Mutations in a nanobody designed against mouse Bspry

The target was mouse B box and SPRY domain-containing protein (Bspry).

Target sequence: SPLLTQLWAASVLGSLSGVEEVLIDERTVSPLLHLSEDRRTLTFIAKKSKVCSDEPERFDHWPNALAATAFQTGLHAWIVNVKHSCAYKVGVASDQLPRKGSGNDCRLGHNAFSWVFSRYDQEFCFSHNGYHEPLPLLRCPAQLGMLLDLQAGELVFYEPASGTVLHIHRASFPQVLFPVFAVADQLISIVRGPLAT

Starting nanobody, numbered sequentially: EVQLVESGGGVVQPGGSLRLSCAASGFTFSSYAMYWYRQAAGIERELIASIYSGGSTNYVDSVKGRFTISRDNSENTMYLQMNSLRAEDTGLYYCASRDIPSGWTLEYDFDYWGQGTLVTVSS

Co-folded model of the target and the binder:
């Protein structure tokens, strides 16, 4: 039931102490992006940085980045401040996501290795394996929360301020998943949250 | 044959205003996102404002509230109204367009740039 799901999400996610600390892996960051000192903010620079190191893990065409933390079991949540961008993708990706080239195999949502909530202009989608499901949101969220339950095989996108569930995707996920990000207008920032002890 | 031609730059005192124009040709203007970039001496180009075909606009924090991006699809022209200008706004202003009609989820292979128009804010 949608009402019961909303009430459950609000109850479970209302505590910010359950939100994990997620940091961007600098080695993965596209040369189209600048990463802040605290590893939480990705800023789109639209012109490839001349000083990007040549890392095998670095995306070299699409403006993508991965988090440093991989998830293999259990329940995980993180929040991204998206209020400053009209063009972004956030979600999870397999460690098998290719990094190099302009093909769809590196393009988030267009391959079997990535599952993303995306915004472009006023359009919102969930995308996986080249299938793009439009999401008819009434307004642009300022923050996006992600809840990943690897035992249940669920990835939930929600709005932290209201507790509203925006999308639920059920799948048999691969063994190793990383939070994944893309931004093509201004910036997005991972919201700092204390880890539960 | 894509052309983007900026105009409206000039010398202005702090606190003054300028309106930049970007005349576009060679593509279906109304379907494309349009962008203003700024480049100060010795600094990398900075994306300062964007306007999307569906009406979204976005600004870098340093110009928000002072600059307004707009477009006139019937004239194939994008504008940047710059108010309350500061010395830090001095630079070469470029308009840009991407050949991605349904958004950045498609290809990024085409970038179109104008030649720039100079804005100097000096007392």
């Amino acid at each position: 039931s949608p009402l019961l799901t909303q009430l459950w999400a609000a109850s479970v996610l209302g505590s910010l102490s359950g939100v994990e600390e997620v940091l961007i892996d600098e080695r993965t960051v596209s040369p189209l992006l600048h990463l802040s000192e605290d590893r939480r903010t990705l800023t789109f620079i639209a012109k490839k940085s001349k000083v990007c190191s040549d890392e095998p893990e670095r995306f070299d065409h699409w403006p993508n980045a991965l988090a440093a933390t991989a998830f293999q079991t259990g329940l995980h949540a993180w929040i991204v401040n998206v209020k400053h961008s009209c063009a972004y993708k956030v979600g999870v990706a397999s460690d098998q996501l290719p990094r190099k080239g302009s093909g769809n195999d590196c393009r988030l949502g267009h391959n079997a290795f990535s599952w993303v909530f995306s915004r472009y202009d006023q359009e919102f989608c969930f995308s996986h394996n080249g299938y793009h499901e439009p999401l008819p949101l009434l307004r642009c969220p300022a923050q996006l929360g992600m809840l990943l339950d690897l035992q249940a095989g669920e990835l939930v996108f929600y709005e932290p301020a209201s507790g509203t569930v925006l999308h639920i995707h059920r799948a048999s996920f691969p063994q190793v998943l990383f939070p994944v990000f893309a931004v093509a207008d201004q910036l997005i920032s991972i919201v700092r949250g204390p880890l539960a002890t | 044959e894509v052309q983007l031609v900026e105009s409206g730059g000039g010398v202005v005192q702090p606190g003054g205003s300028l309106r930049l124009s970007c005349a576009a040709s060679g593509f279906t203007f109304s379907s494309y996102a349009m962008y203003w970039y700024r480049q100060a001496a010795g600094i990398e180009r900075e994306l300062i404002a964007s306007i999307y075909s569906g009406g979204s606009t976005n600004y870098v924090d340093s110009v928000k509230g002072r600059f307004t991006i707009s477009r006139d699809n019937s004239e194939n022209t994008m504008y940047l109204q710059m108010n309350s200008l500061r010395a830090e706004d001095t630079g070469l202003y470029y308009c840009a367009s991407r050949d991605i009609p349904s958004g950045w989820t498609l290809e990024y292979d085409f970038d179109y740039w104008g030649q720039g128009t100079l804005v100097t804010v000096s007392s």

All structures, and the effect of each mutation on binding, were computed rather than measured.

Round 1. E107T, in CDR3, was expected to reduce affinity. The glutamate had grazed target W62 and R107, whereas the shorter, neutral threonine found no lasting partner, so a weak attraction to the arginine may have been lost. The starting design remained the running best.

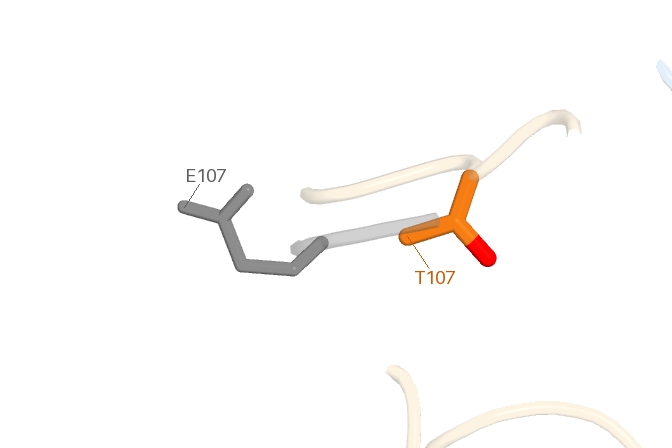
E107T, with the old binder overlaid on the new pose, the old side chain gray and the new one orange; target residues, blue elsewhere, are too distant to appear. Throughout, dashed lines are the polar contacts of just the one model drawn; a bond that most other predictions lack is treated as absent in the text.

Round 2. P101Y+S102E+L106Y, in CDR3, was judged likely to reduce affinity and was dropped. Y101 made no stable contact, E102 only brushed target K89, and Y106 rested on target Y120. Binder Y108 lost its packing against target W62 and A184, which may have outweighed that gain.

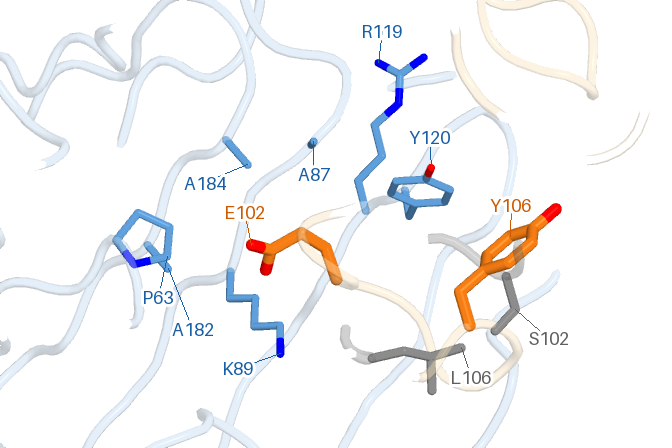
L106Y and S102E, with the old binder overlaid on the new pose, near target P63, A87, K89 and Y120.

Round 3. T105D+E107T was expected to enhance affinity slightly and became the running best. Where T105 had only skimmed the target, D105 packed against target R107 and formed a salt bridge with it. Since E107T alone had been unfavorable, the aspartate probably supplied the benefit. In this model, binder L106 also replaced W104 on the largely nonpolar patch of target A87, Y88, K89, A182 and A184.

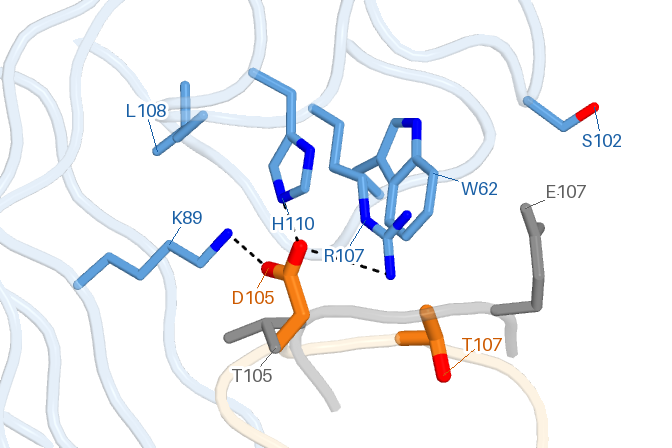
T105D+E107T with target W62, K89, R107 and H110.

Round 4. S102K+T107E was predicted to leave affinity about unchanged and was not kept. K102, like the serine, merely grazed target Y120. E107 gained a salt bridge to target R107, but binder D105 stopped packing on that arginine, suggesting an even trade.

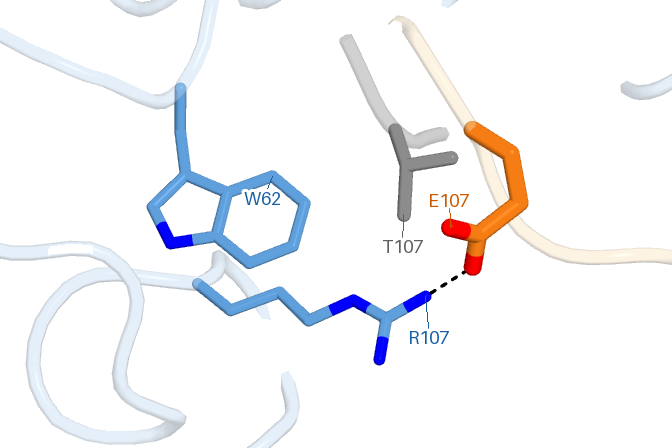
T107E beside target W62 and R107.

Round 5. For I100F+D105T+T107E, a large reduction in affinity was expected. F100 packed on target Y120 and E107 engaged target W62 and R107, while the salt bridge from position 105 disappeared. This discarded variant amounted to the starting design plus I100F. Undoing the slight gain of round 3 would hardly explain so large a drop, which implicated the bulky phenylalanine despite its new contact.

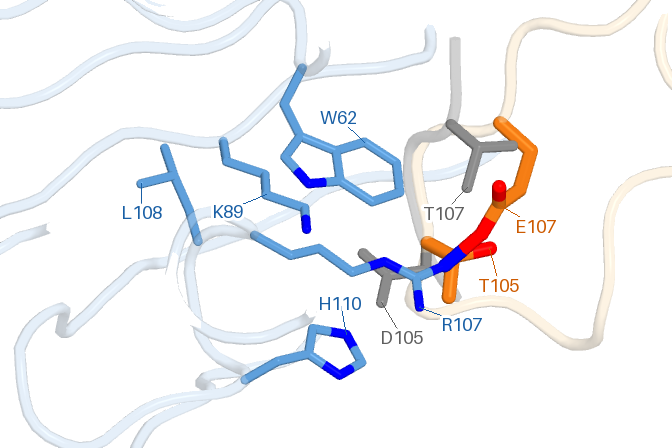
D105T and T107E with target W62, K89, R107 and H110.

Round 6. T57L+N58H+G103V+L106M, spanning CDR2 and CDR3, was expected to reduce affinity sharply and was rejected. H58 reached target Q186 but lacked the asparagine's hydrogen bond to target D185. L57 stayed peripheral, V103 packed on target Y120 and E123, and M106 kept the leucine's partners. Altered CDR2 hydrogen bonding or the loss of a flexible glycine could have been responsible, but neither was tested alone.

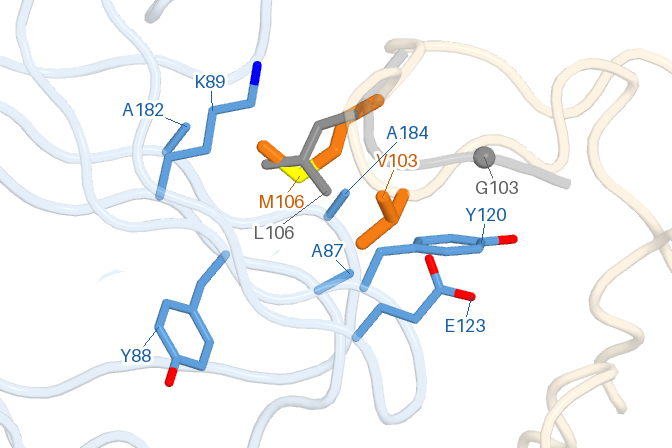
L106M and G103V with target A87, Y88, K89, Y120 and E123.

Round 7. Y35H+P101T+S102R+W104Y+L106W was expected to enhance affinity, and all five mutations were carried forward. W106 covered the leucine's patch, extended to target Y120 and made a backbone hydrogen bond to target R107. Its broad indole ring plausibly filled this surface more fully. Y104 kept target C125 and exchanged P134 for H132, while T101, R102 and H35 in CDR1 made little or no contact. This round could not apportion the credit.

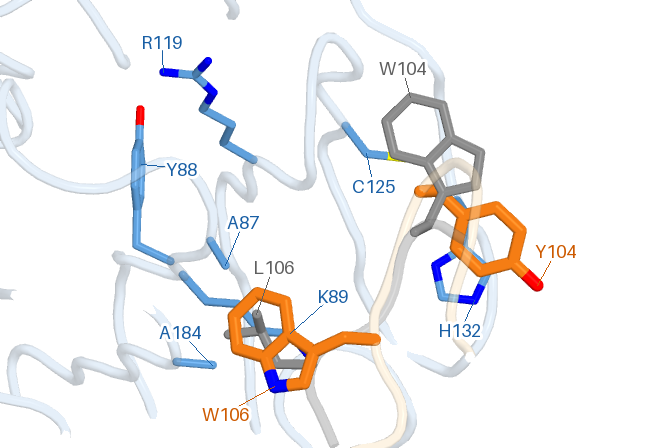
L106W and W104Y with target A87, Y88, K89, C125, H132 and A184.

Round 8. R102S+Y104W+T107E was expected to preserve affinity, and the running best stood. W104 retained the tyrosine's packing and added a backbone hydrogen bond to target E123, E107 paired with target R107, and S102 remained marginal. Binder R45, however, approached the like-charged target K47, possibly offsetting the gains.

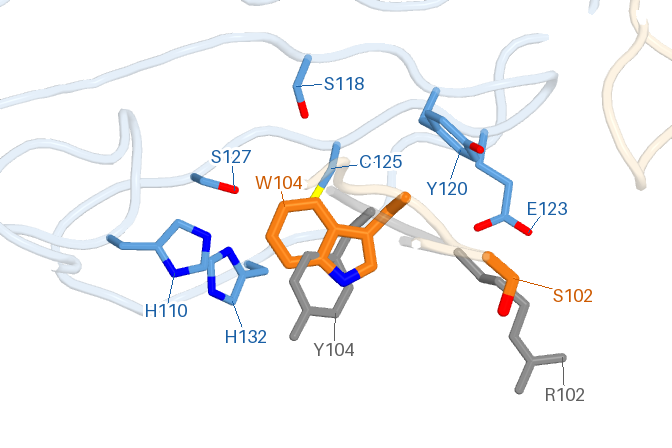
Y104W and R102S with target Y120, E123, C125 and H132.

Round 9. Little change in affinity was predicted for T101Y+Y104H, which was not adopted. Position 101 still only brushed target Y120. H104 lay against target C125 and H132 as the tyrosine had, suggesting that this site accepted different aromatic rings.

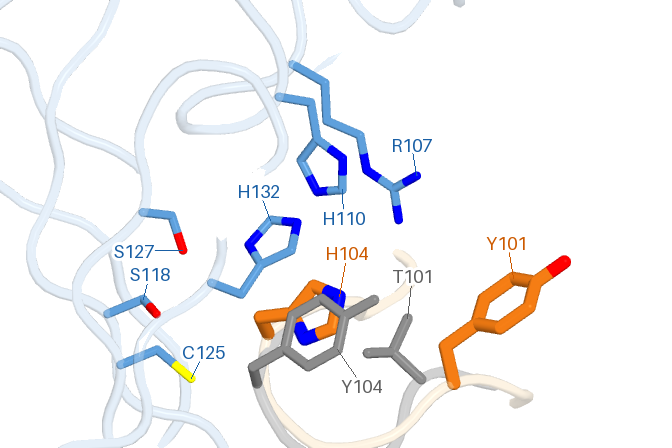
Y104H and T101Y with target R107, H110, C125 and H132.

Round 10. S97R+T101S+R102S, in CDR3, was expected, with some doubt, to reduce affinity and was set aside. None of these positions gripped the target before or after, so their own contacts offered no explanation. Elsewhere, hydrogen bonds from binder L47 to target Q186 and from binder R98 to target A46 were lost, hinting at an indirect effect.

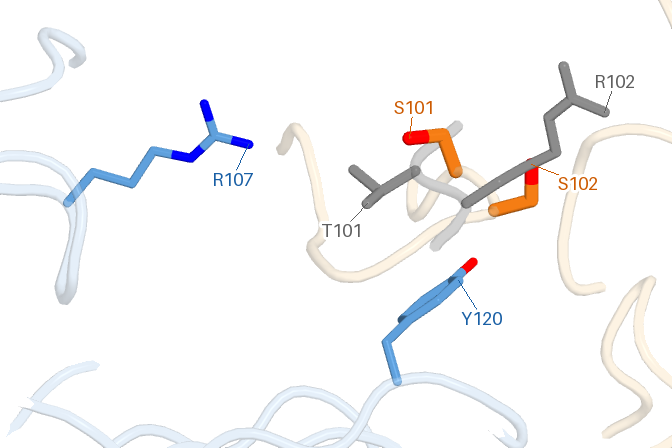
T101S and R102S near target R107 and Y120.

Round 11. D99I+I100T, in CDR3, was expected to enhance affinity and gave the new running best. D99 had packed on and hydrogen-bonded to target Y120; I99 gave up the bond but packed on both Y120 and A184 of the target. A hydrocarbon side chain probably suited that ring and methyl group better than a carboxylate did. T100 only grazed target Y120, though its contribution was not isolated. Binder S50 also regained a hydrogen bond to target D185, lost in round 7.

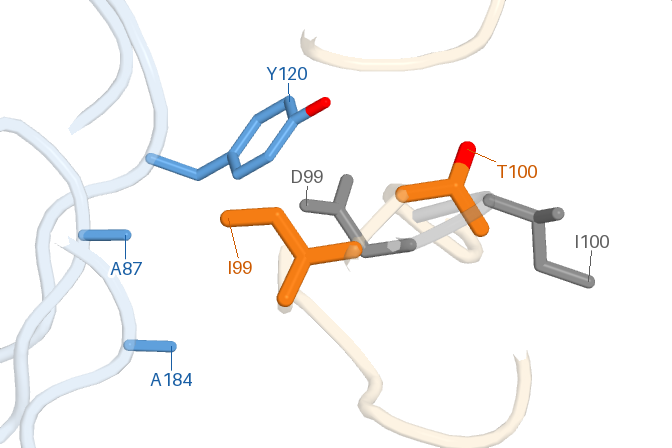
D99I+I100T with target A87, Y120 and A184.

Round 12. Reduced affinity was expected from H35Y+T101Y, which was not retained. T101 had by now settled against target Y120, whereas Y101 lay on target R107 instead. Position 35 made no persistent contact in either form, and binder R98 lost its hydrogen bonds to the backbone of target I45 and A46.

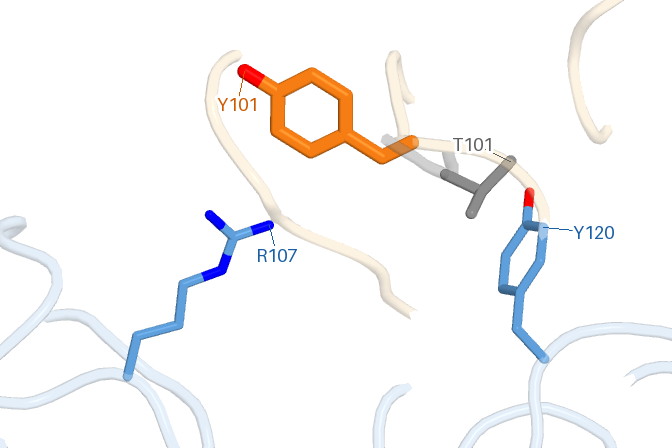
T101Y with target R107 and Y120.

Round 13. H35Y alone was expected to reduce affinity, so the histidine stayed. Neither residue touched the target steadily, yet binder R98 lost contacts with target F44 and I45. The smaller histidine may have helped to position CDR3, and may therefore have contributed in round 7.

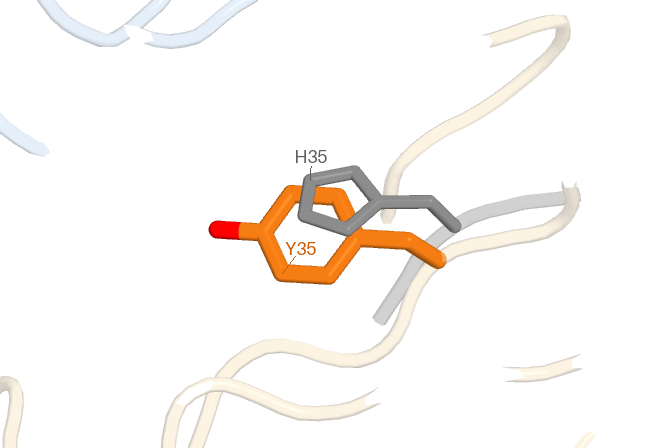
H35Y, with no target residue near enough to be drawn.

Round 14. Y32N+T101Y+Y104H was expected to reduce affinity and was dropped. N32, in CDR1, lost a glancing contact with target Y120, and Y101 lost the threonine's packing there. H104 hydrogen-bonded to target H132 but no longer reached P134. The neutral result of round 9 cast suspicion on Y32N, although the running best had changed since then.

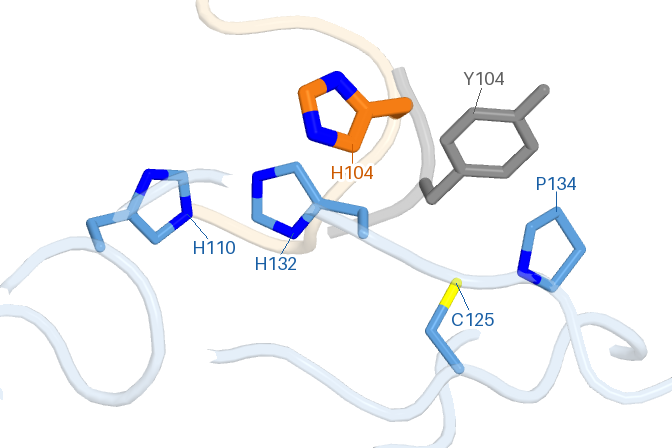
Y104H with target H110, C125, H132 and P134.

Round 15. G54H+G55N+S56L, in CDR2, was expected to reduce affinity greatly and was rejected. S56 had hydrogen-bonded to target R119, D121 and Q122, and the G54 backbone to target D121. Afterwards L56 merely packed on target C86 and H54 on target Q122, N55 had no stable partner, and the nanobody shifted on the target. The larger residues apparently could not fit closely against this polar loop.

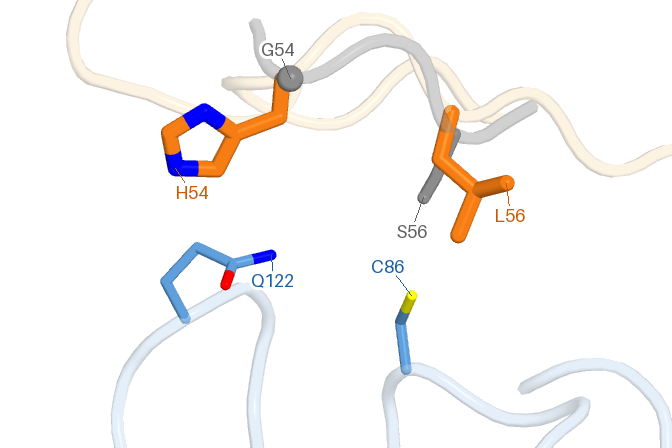
S56L and G54H, with the old binder overlaid on the new pose, near target C86 and Q122.

The best design overall came from round 11 and carried Y35H+D99I+I100T+P101T+S102R+W104Y+T105D+L106W+E107T. Its interface was modelled with confidence, and its predicted affinity was far above that of the start.

Final sequence: EVQLVESGGGVVQPGGSLRLSCAASGFTFSSYAMHWYRQAAGIERELIASIYSGGSTNYVDSVKGRFTISRDNSENTMYLQMNSLRAEDTGLYYCASRITTRGYDWTYDFDYWGQGTLVTVSS

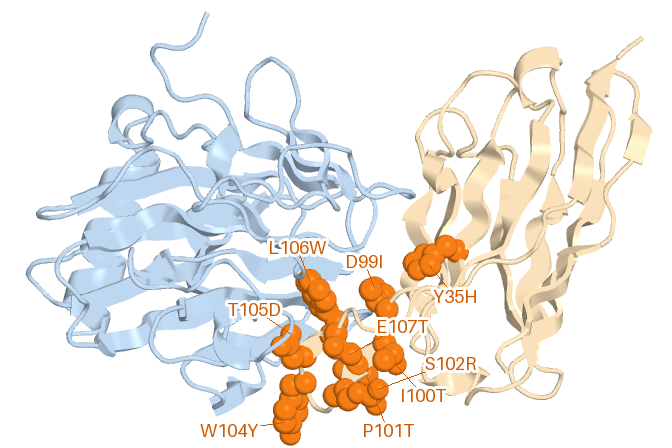
The final complex, with the target pale blue, the binder pale orange and side chains that differ from the start as orange spheres.

Against Bspry, the predictions favor a compact, polar CDR2, with G54 and S56 against target D121, and S50, Y52 and N58 hydrogen-bonding to target D185. In CDR3 they favor tryptophan at 106 on the patch around target A87 and A182, a hydrophobic residue at 99 against target Y120 and A184, and an aromatic ring at 104 near target H132. Aspartate at 105 suits the basic surface of target K89 and R107, pairing with K89 in the final model, while binder R98 and Y108 cover target F44. The predictions argue against bulky residues at binder 54 to 56, tyrosine at 35 and probably phenylalanine at 100, and show no clear return on a second acid at 107 once D105 is present.